# A nanobody against an Algoriphagus DUF1990 protein

The target was a DUF1990 domain-containing protein from Algoriphagus, possibly a single domain of it. The site comprised an exposed loop, the acidic strand leading into it, the N-terminal segment and a few nearby strand and helix residues.

Target sequence: MSTSTPAQELEHSSAYSQMNSICYSESDPDYHVHFEKYEYDQSIDEVWKAYVEIDPERAWSGKMIHFNQLYSRETGEEVFPGEVYLDGMGVGQVIILNLHVFGGAIKLTVGHEVMDVDADKRLIRTCYLENSKSEGSQFIRFKTLANGKTEVSHKTFYRSGSWFRDKIIYPYFHTKAINEFHGNVRKAILENS

Starting nanobody: QVQLVESGGGSVQPGGSLRLSCVVSGYTENIYYRGWFRQVPGKGLEWVSGIYKSRGKEYYADSVKGRFTISQDNAKNTVYLQMNSLKPEDTAMYYCAATLRDDDKRPRKRYWGKGTQVTVSS

Folding the sequences together gives this model.
Amino acid sequence: MSTSTPAQELEHSSAYSQMNSICYSESDPDYHVHFEKYEYDQSIDEVWKAYVEIDPERAWSGKMIHFNQLYSRETGEEVFPGEVYLDGMGVGQVIILNLHVFGGAIKLTVGHEVMDVDADKRLIRTCYLENSKSEGSQFIRFKTLANGKTEVSHKTFYRSGSWFRDKIIYPYFHTKAINEFHGNVRKAILENS
Amino acid sequence: QVQLVESGGGSVQPGGSLRLSCVVSGYTENIYYRGWFRQVPGKGLEWVSGIYKSRGKEYYADSVKGRFTISQDNAKNTVYLQMNSLKPEDTAMYYCAATLRDDDKRPRKRYWGKGTQVTVSS
């Protein structure tokens, strides 16, 4: 005889299932550009694997960035802080972050969606979710340098409709946020070395 | 089977307090994380707080940090949510959930309670 109860399942849809991503378009001249680079002693295969396989909460947690959740459009799965997710990065994953600026006096919600994970091109591309104050795309590229080290570049095309935000506010805080992300991945690479 | 039963909901005025309880029964061996979630009709499910069973590390959504406290009593298989300084925005159905350890190749499982209503109004 069955012993399951209706309380084992909860019918709901993610708050993010209906939100669209707003990606950079090459035909639009109004995007601003931000750029940072990172170097690793490890091979491109090792570095790529670390970026793709890192637990999202580990990747997106620091002083400024705080992981809120992952929602997968492909599977409908939701992952919250403290839950383990080792399934790897995949297209259609929506990652929601809370940014704590000025020591947490201001808290912002930012979302982005993974649009490409291309191992042949060594490219990860994300786009900002429509709940963010900025729109555009982030391109993370991997290459082997002449000295044998691995370079990871992070190029972001962005805009918000505000000149002051785009020229002054965004570059400063974006640099800090992505430094935390790349720093978390670097730590994971070094622990495995 | 895993079963979760919430209690402690009710109606309070703004600034009031409530304490929710969630008793977990059944085969609990693989549970590593318990959480509280809430839902306002017509809106998506919102994660509120979670606690790691083995070490008791606590997690809070920004919207409740400083006002809500999650805790557990593993001897009683119970998780609590102490809700202080309640606001009308906290009005929702509150659900307890338990997340089980997963094998590398199987989907993650989360079990839910039936919910307990919290209403904050003057």

All structures and changes in binding came from a prediction model and its score for the interface, with nothing measured in the lab. Numbering runs sequentially along each chain and follows no antibody scheme. Each variant was built on the best design so far and compared with it.

## The Phe80–Tyr85 loop and its acidic flank

The first variant combined Tyr33→Ser in CDR1 with Lys53→Ile in CDR2, and predicted affinity fell. Tyr33 had lain against target Pro81, Gly82 and Glu83 and hydrogen-bonded to the Pro81 backbone. Serine only grazed Glu83, and the pose shifted. Position 53 made no steady contact either way, so the lost ring was the likelier cause.

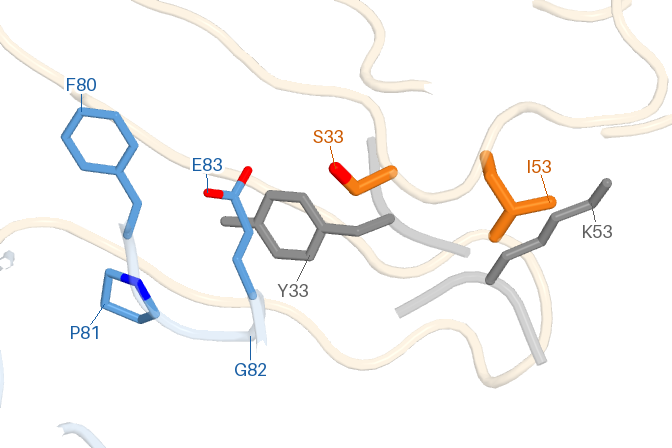
Tyr33→Ser and Lys53→Ile by target Phe80–Glu83, with old side chains gray, new ones orange and target residues blue. In every panel, a dashed line is a polar contact in that particular model; the description keeps to bonds found in a majority of the models.

Tyr33→Gln with Arg108→Tyr in CDR3 was far inferior by the score. The model could no longer place the binder reliably. Arg108 had formed salt bridges with target Glu77 and Asp87 and a hydrogen bond to the Val84 backbone. Tyrosine lacks that charge, though the loss of Tyr33 may also have mattered.

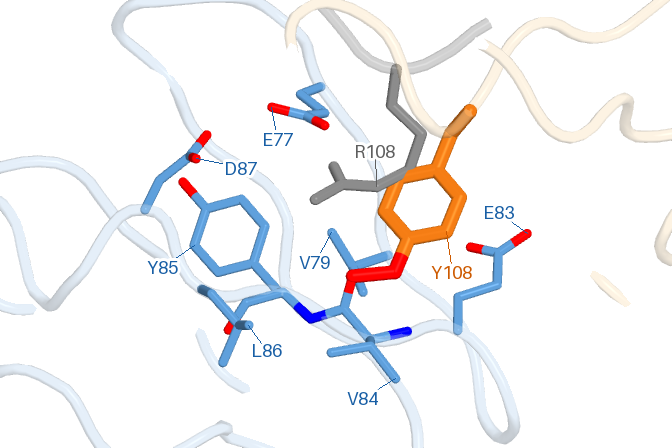
Arg108→Tyr with target Glu77, Val79 and Glu83–Asp87.

Predicted affinity fell sharply with Tyr59→Leu in CDR2 and Arg110→Ser in CDR3, and the binding mode became uncertain. Tyr59 had covered target Pro81 and Gly82. Arg110 had hydrogen-bonded to the Glu78 backbone, rested on Phe80 and paired with Glu83, a combination beyond a short, neutral serine.

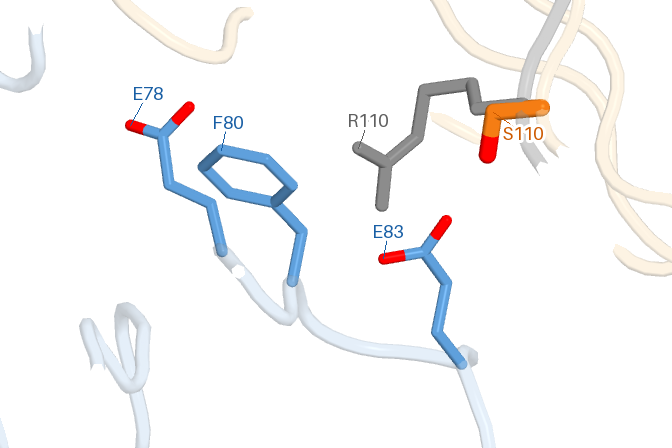
Arg110→Ser, overlaid on the earlier pose, with target Glu78, Phe80 and Glu83.

Tyr33→Met with Arg110→Phe was far inferior by the score, again without a dependable pose. Both replacements could offer nonpolar packing, but neither could reproduce the original polar bonds to the target's backbone and Glu83.

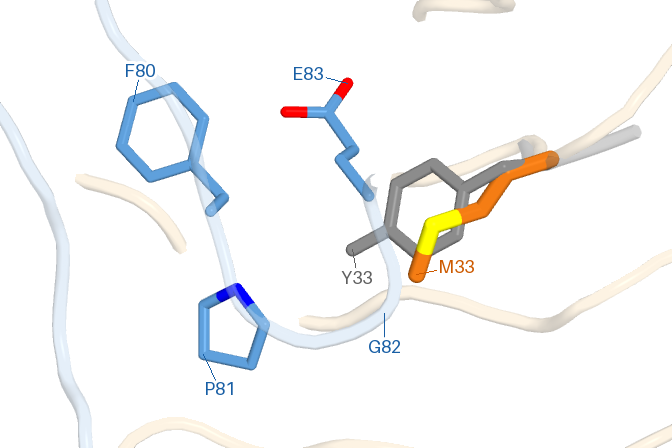
Tyr33→Met, overlaid on the earlier pose, with target Phe80–Glu83.

## Around Gly82 and Glu83

Pairing Tyr33→Ser with Tyr52→Arg in CDR2 left predicted affinity about level. Serine again made only glancing contact, but Arg52 hydrogen-bonded to the backbone of target Gly82, which Tyr52 had merely brushed. Binder Tyr59 also reached target Glu57. These gains may have offset the missing ring.

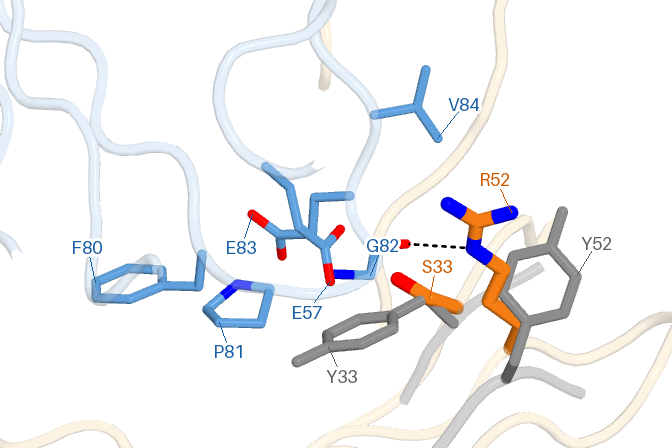
Tyr33→Ser and Tyr52→Arg with target Glu57 and Phe80–Val84.

With Tyr33→Ser and the CDR2 swap Ser54→Lys, predicted affinity fell. Position 54 had no steady contact before or after, so nothing evidently replaced the tyrosine's hold on target Pro81. Binder Thr99 and Arg108 also lost their packing against Glu83 and Tyr85, respectively.

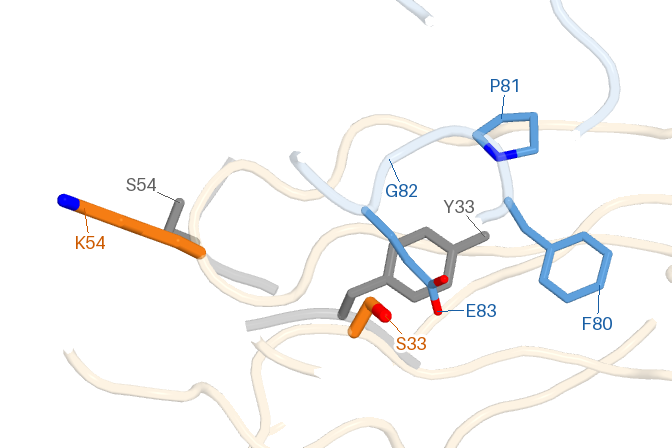
Tyr33→Ser and Ser54→Lys with target Phe80–Glu83.

Tyr52→Arg with Thr99→Ile in CDR3 was superior by the score and became the best design so far. Arg52 only skimmed target Gly82 and Val84. Ile99 gave up threonine's hydrogen bond to Glu83 but still packed against it. Added positive charge near an acidic surface, or a better nonpolar fit, may have helped, but neither swap was tested alone.

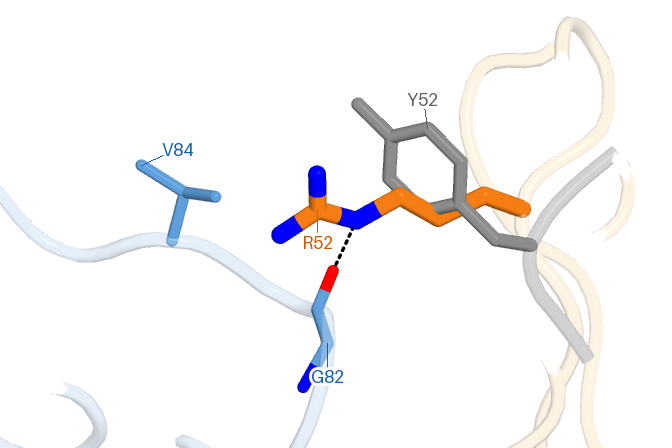
Tyr52→Arg with target Gly82 and Val84.

Tyr33→Glu with Arg110→Phe sent predicted affinity steeply down. No trustworthy pose emerged. The pair removed the salt bridge to target Glu83 and put a negative charge where Tyr33 had touched that same glutamate, probably adding repulsion.

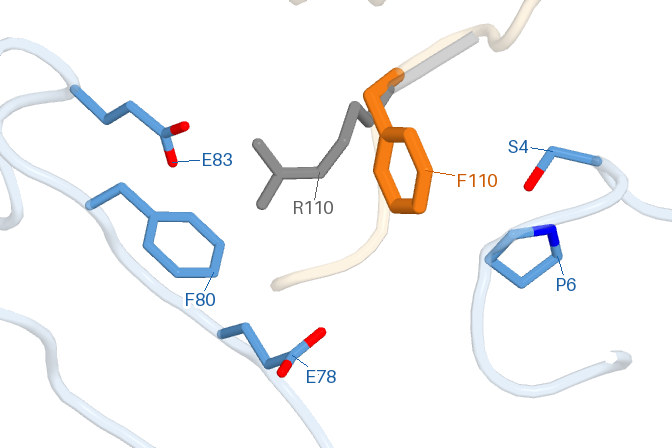
Arg110→Phe, overlaid on the earlier pose, with target Ser4, Pro6, Glu78, Phe80 and Glu83.

## The binder's loops at the rim

Predicted affinity rose with Tyr32→Asp in CDR1 and Pro107→Arg in CDR3, and both were carried forward alongside Arg52 and Ile99. Tyr32 had leaned on target Glu83, whereas neither new residue made steady contact. Framework Asp62 gained a hydrogen bond to target Asn98, while Arg108 lost its bond to Val84. These contacts did not clearly explain the gain.

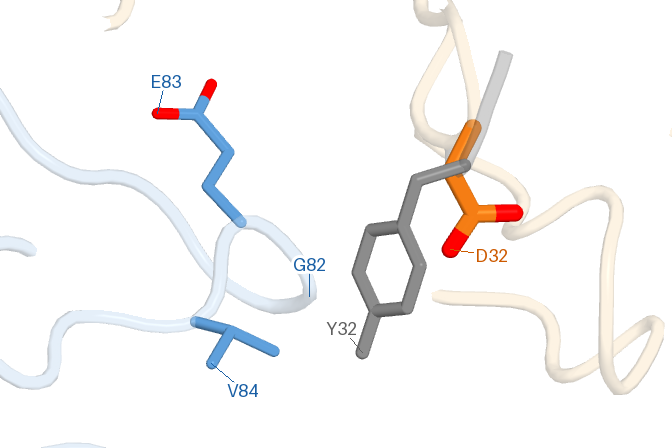
Tyr32→Asp with target Gly82, Glu83 and Val84.

Asp103→Tyr and Asp104→Tyr, both in CDR3, were on a par with the best design so far and were not kept. Neither position engaged the target steadily, which probably explained why trading two charges for two rings mattered so little.

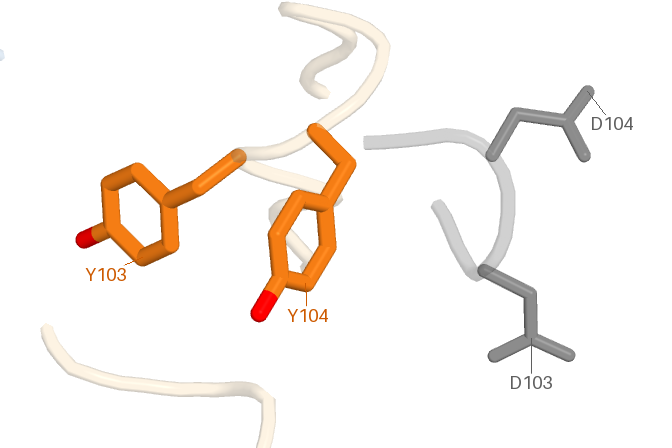
Asp103→Tyr and Asp104→Tyr, with the old binder overlaid on the new pose and no target residue near enough to draw.

Tyr33→Ser with Lys57→Ser in CDR2 was inferior by the score. Position 57 made no steady contact in either form, while Ser33 lost the hold on target Pro81. The pose moved, and binder Asp62 lost its contacts with target Asn98 and Lys107, suggesting that Tyr33 helped orient the whole nanobody.

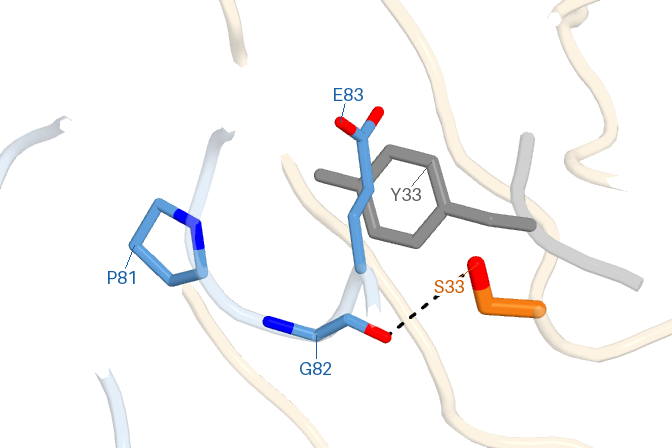
Tyr33→Ser with target Pro81, Gly82 and Glu83.

## CDR3 and the glutamates

Predicted affinity fell a long way with Tyr33→Asn and Arg108→Pro. Asn33 kept contact with target Glu83 but not Pro81 or Gly82. In the best design so far, Arg108 bridged Glu77 and Glu83; proline, uncharged and conformationally restrictive, made no steady contact.

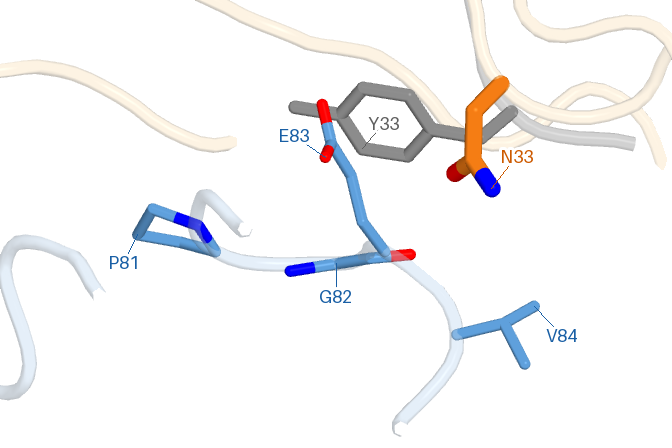
Tyr33→Asn with target Pro81–Val84.

Arg52→Met with Arg110→Asp was far inferior by the score. The binder's placement became uncertain. Since Arg52 had touched the target only lightly, the likelier cause was the charge reversal at 110, next to target Glu83.

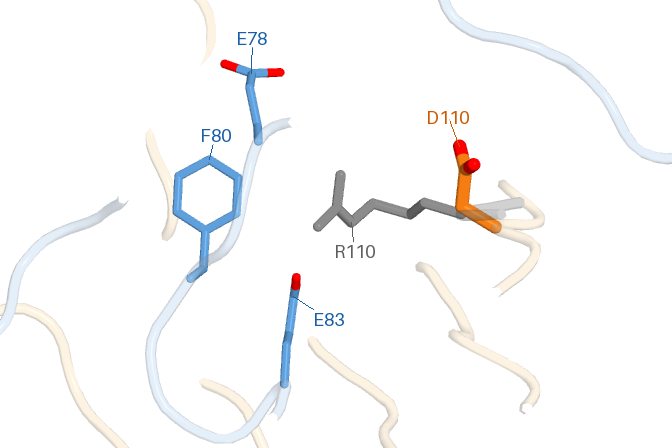
Arg110→Asp, overlaid on the earlier pose, with target Glu78, Phe80 and Glu83.

Two CDR3 swaps, Arg101→Tyr and Arg110→Pro, brought a large fall in predicted affinity and left no reliable pose. Arg101 had only brushed target Glu83 and Val84. Proline at 110 could supply neither arginine's reach nor its charge, and may also have distorted the loop.

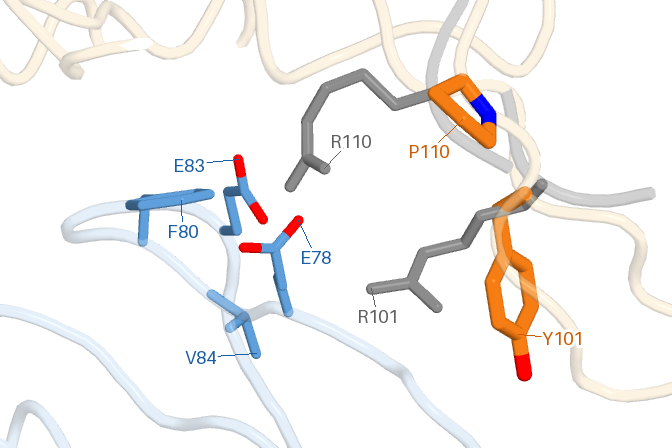
Arg110→Pro and Arg101→Tyr, overlaid on the earlier pose, with target Glu78, Phe80, Glu83 and Val84.

Tyr59→Pro with Ile99→Met was far inferior by the score. Tyr59 had spanned target Glu57, Pro81 and Gly82, but proline reached only Pro81. Met99 still packed against Glu83, while Arg108 traded its Glu83 salt bridge for one with Asp87. The lost aromatic surface, or proline's strain on the backbone, seemed the likelier cause.

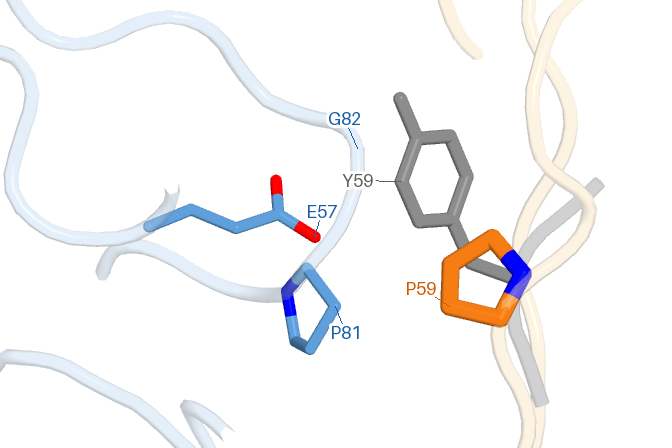
Tyr59→Pro with target Glu57, Pro81 and Gly82.

With Arg108→Leu and Tyr111→Phe in CDR3, predicted affinity fell heavily. Phe111 rested on target Ala7 just as tyrosine had. Leu108 packed against Val79 and Glu83 and made a backbone hydrogen bond with Glu77, but both salt bridges were gone. Nonpolar contact apparently could not replace charge here.

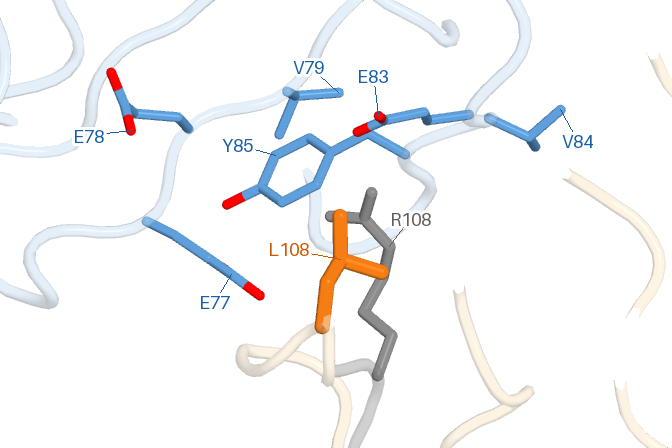
Arg108→Leu with target Glu77–Val79 and Glu83–Tyr85.

## The interface as a whole

The best design overall carried Tyr32→Asp, Tyr52→Arg, Thr99→Ile and Pro107→Arg. It was far superior to the start by the score, and its interface was predicted with confidence.

Final nanobody: QVQLVESGGGSVQPGGSLRLSCVVSGYTENIDYRGWFRQVPGKGLEWVSGIRKSRGKEYYADSVKGRFTISQDNAKNTVYLQMNSLKPEDTAMYYCAAILRDDDKRRRKRYWGKGTQVTVSS

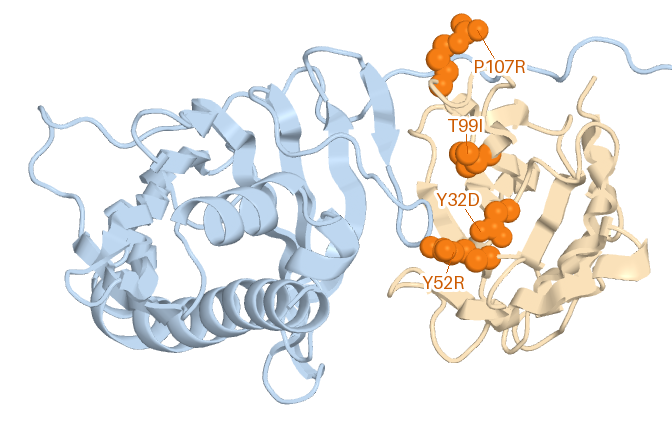
The final complex, with the target pale blue, the binder pale orange and side chains that differ from the start as orange spheres.

The predictions favored aromatic cover for the target's Phe80–Gly82 stretch, supplied by binder Tyr33 and Tyr59 and framework Phe37 and Trp47. They also favored long, positive side chains facing the glutamates: Arg108 against Glu77 and Glu83, and Arg110 against Glu83, Phe80 and the Glu78 backbone. Every variant replacing either arginine was far inferior, although each included a second swap.

Other contacts were modelled but never varied. Binder Leu45, Tyr95 and Trp112 gathered around target Leu10, Lys109 paired with Glu9, and Asp62 hydrogen-bonded to Asn98 and His100.

The four retained swaps were favored as pairs, and positions 103 and 104 appeared tolerant. The predictions argued against proline at 59, neutral or acidic residues at 108 and 110, and giving up the ring at 33, a loss that broke even only when Arg52 was introduced with it.